The target is an ArpU family phage packaging/lysis transcriptional regulator from Listeria.

Target sequence: MEQLLPNVADIQYMPTVRAFKRLIESYQLQRKYEKFDKWPAVLSDYQLADDGCDPFGLGRTINQLDPLFREIIIKSFFYKKQDIAVMYDLPYEIAQFKRLKKKAVIEVAALLEIVVLKQA

Starting binder: QDEEDKEKKLERLERLELEKDPYVEVLERMAKEDSDDPAFQRVIRRILRRFLRYLRRKKRRILKQ

Folding the sequences together gives this model.
Amino acid sequence: MEQLLPNVADIQYMPTVRAFKRLIESYQLQRKYEKFDKWPAVLSDYQLADDGCDPFGLGRTINQLDPLFREIIIKSFFYKKQDIAVMYDLPYEIAQFKRLKKKAVIEVAALLEIVVLKQA
Amino acid sequence: QDEEDKEKKLERLERLELEKDPYVEVLERMAKEDSDDPAFQRVIRRILRRFLRYLRRKKRRILKQ
């Protein structure tokens, strides 16, 4: 019997990141065809505005995250900043930052139901 | 204006139908190119199915307007 419930030990992290990037690409493509910017306005505490185009519920899902995770996700995956640039305004060392980023990706991917699990 | 926006919506809908779900083709191409990992492919196909449901619902709303 295969386990479908996500936990960290069962997660393939880099494939999950790739799946998240693919979802973002589809989200941005759909927004472009609807004549929206490739992401919504970023409001205080890195909340994404509800502008009427939210494929997959990505904006709603990001808004459910802790503000720190929203900042990390938006800067890393929408603005596509390198870790050093994202860390510029954050009080964390590189190892701590990488752990927080991994946790943020896993949490958003779990909420979106796109976590890639290890196969038996 | 509203009329111009409706014309753009209709044009976009016609394009989707004529191109046979171009978003689906993009996602399918990406799934084939990225990995032969069954677990990853399963997730990509889930994303594809959710995207198809979104497009179908949107097309129904445009046709009703």

All structures and affinity changes here are computed predictions, with no binding measurements behind them.

## Mutant 1: R50F

Binder R50 packs against target F56 and hydrogen-bonds to the L112 backbone. With phenylalanine here, predicted affinity is essentially unchanged. F50 contacts target P55 and F56, while binder R46 picks up the L112 bond and a salt bridge to target E113, perhaps compensating. The starting design remains the baseline.

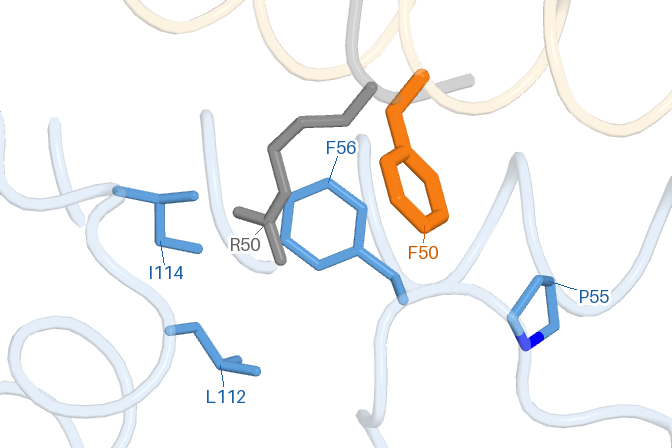
R50F near target P55, F56 and L112, with the old side chain gray, the new one orange and target residues blue. Dashes in these pictures mark polar contacts in a single prediction; the text follows the consensus of the predictions, so the two can differ.

## Mutant 2: E19M

Binder E19, in helix 1, has no steady target contact. Methionine increases predicted affinity. M19 packs against target Y33, and binder Y54 gains contact with target P55. A flexible nonpolar chain probably suits the aromatic ring better than a carboxylate does. This becomes the baseline.

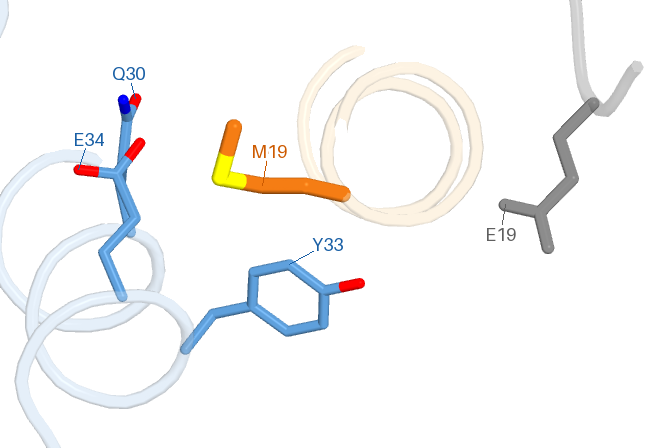
E19M near target Q30, Y33 and E34, with the old binder laid onto the new pose.

## Mutant 3: E14I+R46E

Binder E14 makes no lasting target contact; R46, in helix 3, touches target E113 and hydrogen-bonds to its backbone. Predicted affinity increases, and both substitutions carry forward. Neither new residue steadily touches the target. Elsewhere, binder D21, P38 and Y54 gain contacts with target Y33, Q119 and E34, respectively, while contacts with P55 and F56 thin out. The effect may be indirect, and neither substitution can be credited alone.

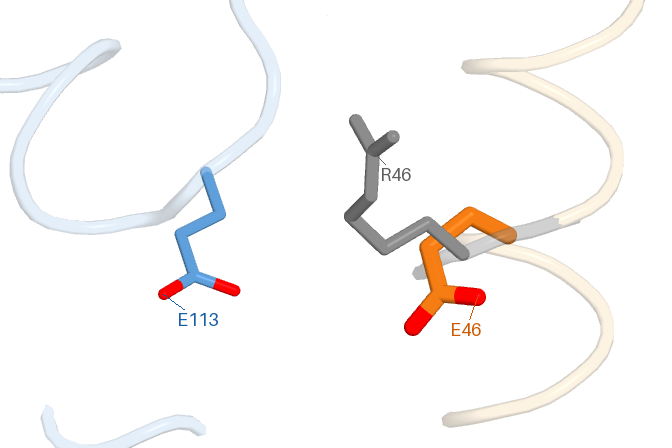
R46E beside target E113.

## Mutant 4: Y23H+V26Y+D34E+F40A

In helix 2, binder Y23 hydrogen-bonds to target E25 and the R22 backbone and packs against E25, S26 and L29; V26 and D34 lack steady contacts. Binder F40 lies against target P15, R18, A19 and V116.

Predicted affinity increases sharply, making this the baseline. H23 keeps the packing and hydrogen-bonds to target S26. Y26 both packs against and hydrogen-bonds to target R22 and E25, binder E34 forms a salt bridge with target R18, and A40 retains only V116. Helix 2's longer reach plausibly helps, though the four effects are not separated.

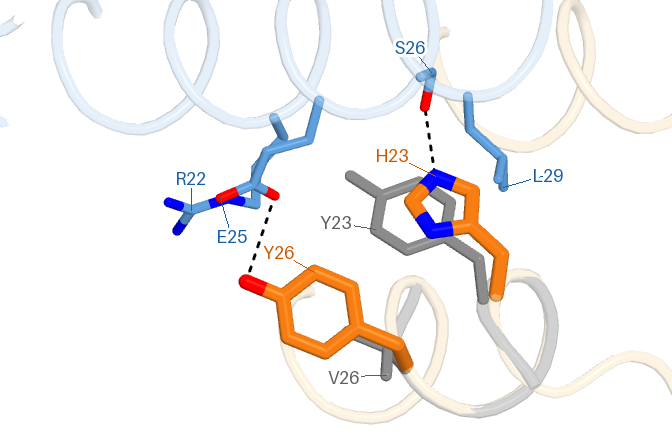
Y23H+V26Y with target R22, E25, S26 and L29.

## Mutant 5: R50N+F51D

Binder R50 contacts target F56 and the L112 backbone, and F51 rests on target L29 and Q30. The pair brings a large decrease in predicted affinity, and no reliable binding pose emerges. Short polar side chains probably cannot cover these surfaces, and aspartate may be costly to bury. The baseline stays.

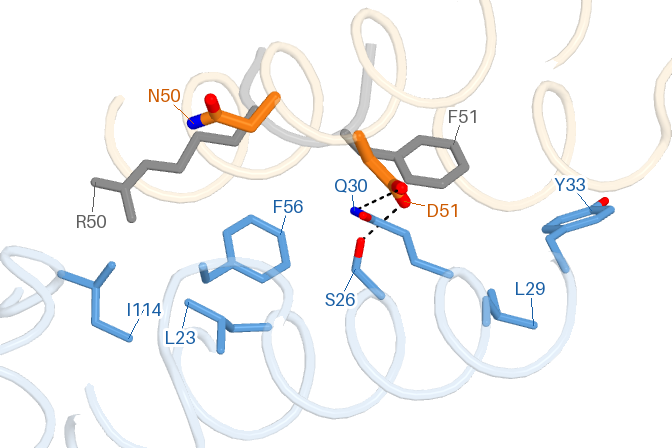
R50N+F51D with target residues including L29, Q30 and F56.

## Mutant 6: R42L+Y54G+L55Y+K58H

Binder Y54 packs against target Q30, Y33 and E34, hydrogen-bonding to E34. Binder K58 touches target Y33, L55 only grazes it, and R42 has no steady partner. Predicted affinity decreases, so the set is dropped. Y55 and H58 both contact target Y33, but G54 offers only a backbone hydrogen bond to Q30. Losing the ring and placing glycine in a helix are possible causes.

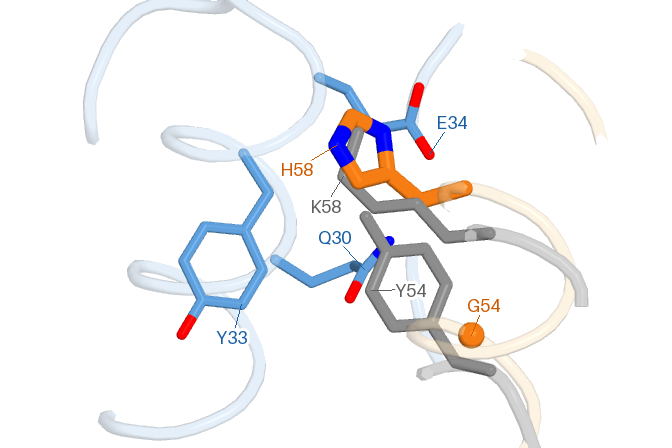
Y54G+K58H near target Q30, Y33 and E34.

## Mutant 7: E46K

Binder E46 holds no steady target contact. Lysine decreases predicted affinity greatly and is not kept. K46 hydrogen-bonds to the target E113 backbone, as arginine once did, and binder K58 gains a bond to the target Y33 backbone. These contacts do not explain the loss. Together with mutant 3, the result suggests that glutamate suits this position better than a positive charge does.

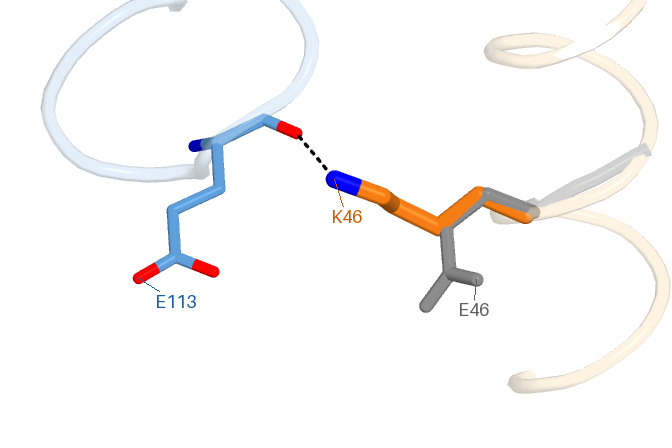
E46K beside target E113.

## Mutant 8: V43A

Binder V43 sits against target I114 and V116. On trimming it to alanine, predicted affinity decreases steeply and the pose becomes uncertain. Valine's branched side chain likely fills a nonpolar spot that a single methyl group cannot. V43 stays.

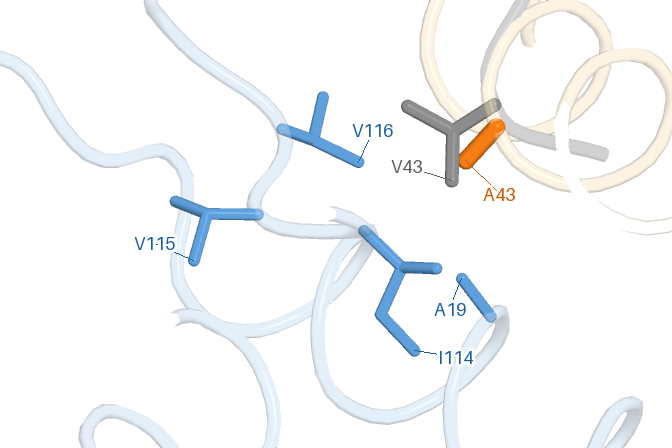
V43A near target A19, I114 and V116.

## Mutant 9: P22E

Binder P22, in helix 2, has no persistent target contact. Predicted affinity holds about level. E22 also stays clear of the target. Helix 1 gains contacts with target Y33, while binder I44 and I47 lose packing around target A19 and R22, changes that may cancel. The baseline keeps proline.

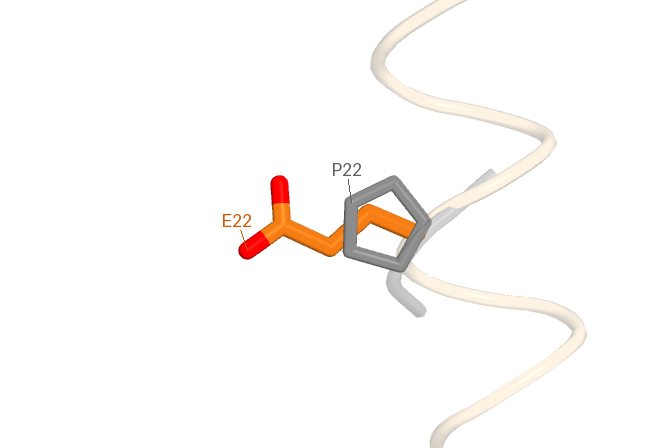
P22E, with no target residue close enough to draw.

## Mutant 10: F51I

Binder F51 lies against target L29 and Q30. Isoleucine causes a large decrease in predicted affinity and is discarded. I51 contacts target F56 instead, binder H23 loses its hydrogen bond to target S26, and both H23 and Y26 lose packing against target E25. Hydrophobicity alone seems insufficient: the flat ring may also help seat helix 2.

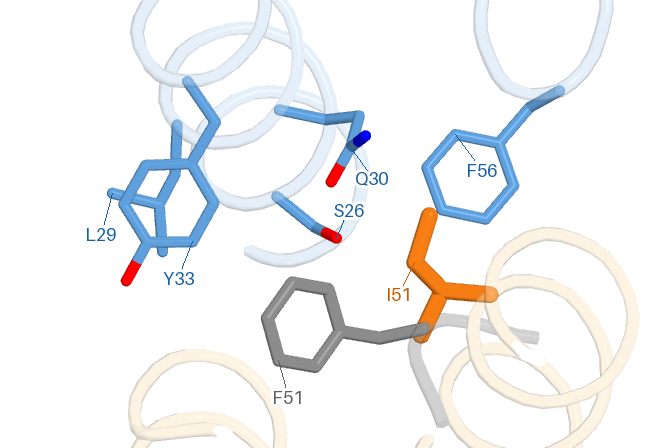
F51I among target L29, Q30 and F56.

## Mutant 11: D37E

Binder D37, in the loop before helix 3, hydrogen-bonds to target Q12. With one extra methylene, predicted affinity decreases sharply. E37 forms a salt bridge with target R18, but the pose shifts and binder H23 loses its hold on target E25 and S26. Aspartate's shorter reach appears to matter more than a new charge pair, and D37 is retained.

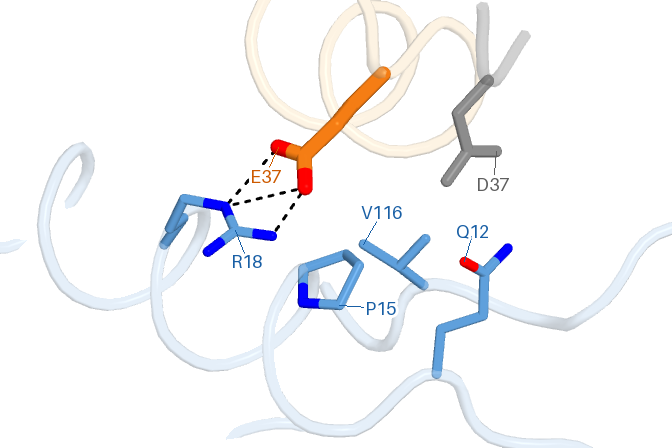
D37E near target Q12, P15 and R18.

## Mutant 12: L27Q+V43I+F51E+K58W

Binder L27 touches target R22, V43 touches I114 and V116, F51 touches L29 and Q30, and K58 touches Y33. A large decrease in predicted affinity leaves the baseline in place. I43 and W58 keep the same partners, but Q27 loses contact. E51 hydrogen-bonds to target S26, while binder H23 loses S26 and E25. Removing F51 is a likely contributor, given mutant 10.

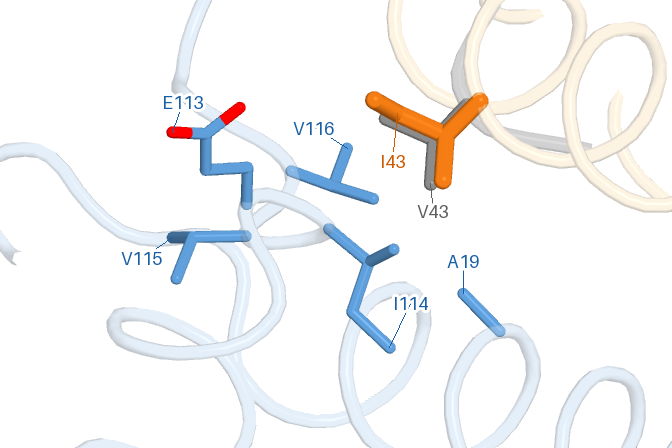
V43I near target A19, I114 and V116.

## Mutant 13: M30D+A40W+R50K+K58I

Binder M30 rests on target R22, A40 on V116 and K58 on Y33; R50 engages target F56 and the L112 backbone. Predicted affinity decreases substantially, and none carries forward. D30 forms a salt bridge with target R22, W40 covers P15, R18 and A19, K50 preserves arginine's contacts, and I58 moves to target E34. Binder I44 loses target A19, possibly through crowding by tryptophan, but the contacts identify no clear cause.

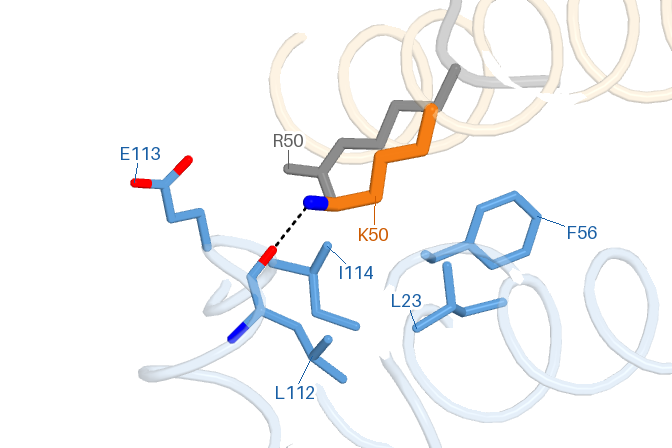
R50K near target F56 and L112.

## Mutant 14: V43G+I44E

Binder V43 contacts target I114 and V116, and I44 contacts target A19 and R22. Predicted affinity decreases heavily, with no dependable pose, so the baseline stands. Glycine removes even more than alanine did at 43, which could alone account for the loss. Glutamate's separate effect is unknown.

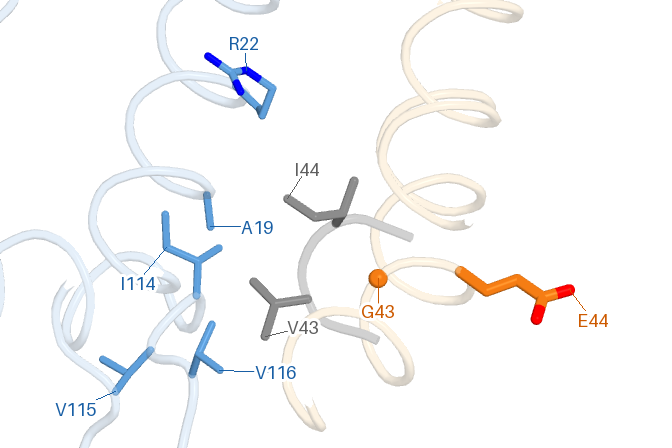
V43G+I44E laid onto the earlier design's pose, near target A19, R22, I114 and V116.

## Mutant 15: P38K+A39P+R50M+Y54L

Binder P38 and A39 brush target Q119, with A39 also near Q12, V116 and L117. Binder R50 meets target F56 and L112, while Y54 spans Q30, Y33 and E34. The combination is dropped after a large decrease in predicted affinity. Without a trustworthy pose, causes are speculative: moving the proline may disturb the start of helix 3, and neither M50 nor L54 can make its predecessor's side-chain hydrogen bond.

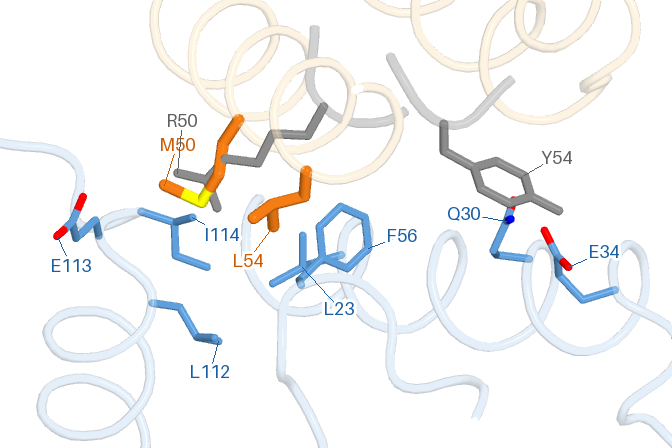
R50M+Y54L with target Q30, E34, F56 and L112.

## Mutant 16: D37I+I47M

Binder D37 hydrogen-bonds to target Q12, and I47 nestles among target A19, R22, L23 and I114. Again predicted affinity decreases greatly, and the baseline is retained. I37 merely skims target Q12, P15 and R18, M47 keeps only L23 and I114, and binder Y26 loses its bond to target R22. Either substitution could be responsible.

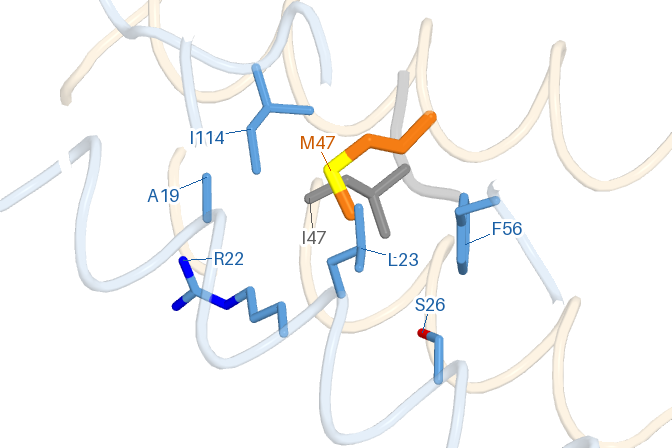
I47M among target A19, R22, L23 and I114.

## Final design and target preferences

The best design is mutant 4, carrying E14I+E19M+Y23H+V26Y+D34E+F40A+R46E. Its modelled interface is confident, and its predicted affinity is far above the starting design's.

Final binder: QDEEDKEKKLERLIRLELMKDPHVEYLERMAKEESDDPAAQRVIREILRRFLRYLRRKKRRILKQ

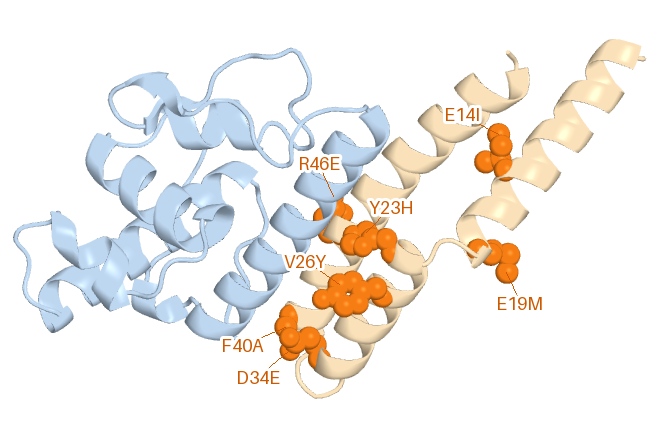
The final complex, with the target pale blue, the binder pale orange and side chains that differ from the start as orange spheres.

The predictions favor a nonpolar face on binder helix 3: branched V43 against target I114 and V116, I44 and I47 around target A19 and R22, and aromatic F51 over target L29 and Q30. Binder Y54 adds a hydrogen-bonding ring at target Q30, Y33 and E34. Position 50 accepts arginine or phenylalanine against target F56, at least in the starting design.

Around this core, the predictions favor short, acidic D37 for target Q12 and glutamate at binder position 46. They also favor, as a group, polar rings H23 and Y26 along target R22 to L29, binder E34 opposite target R18, and a small residue at 40.

The clearest things to avoid are shrinking V43, replacing the F51 ring, lengthening D37 and putting lysine at 46. An added salt bridge or hydrogen bond is no guarantee of higher predicted affinity, especially when existing contacts are displaced.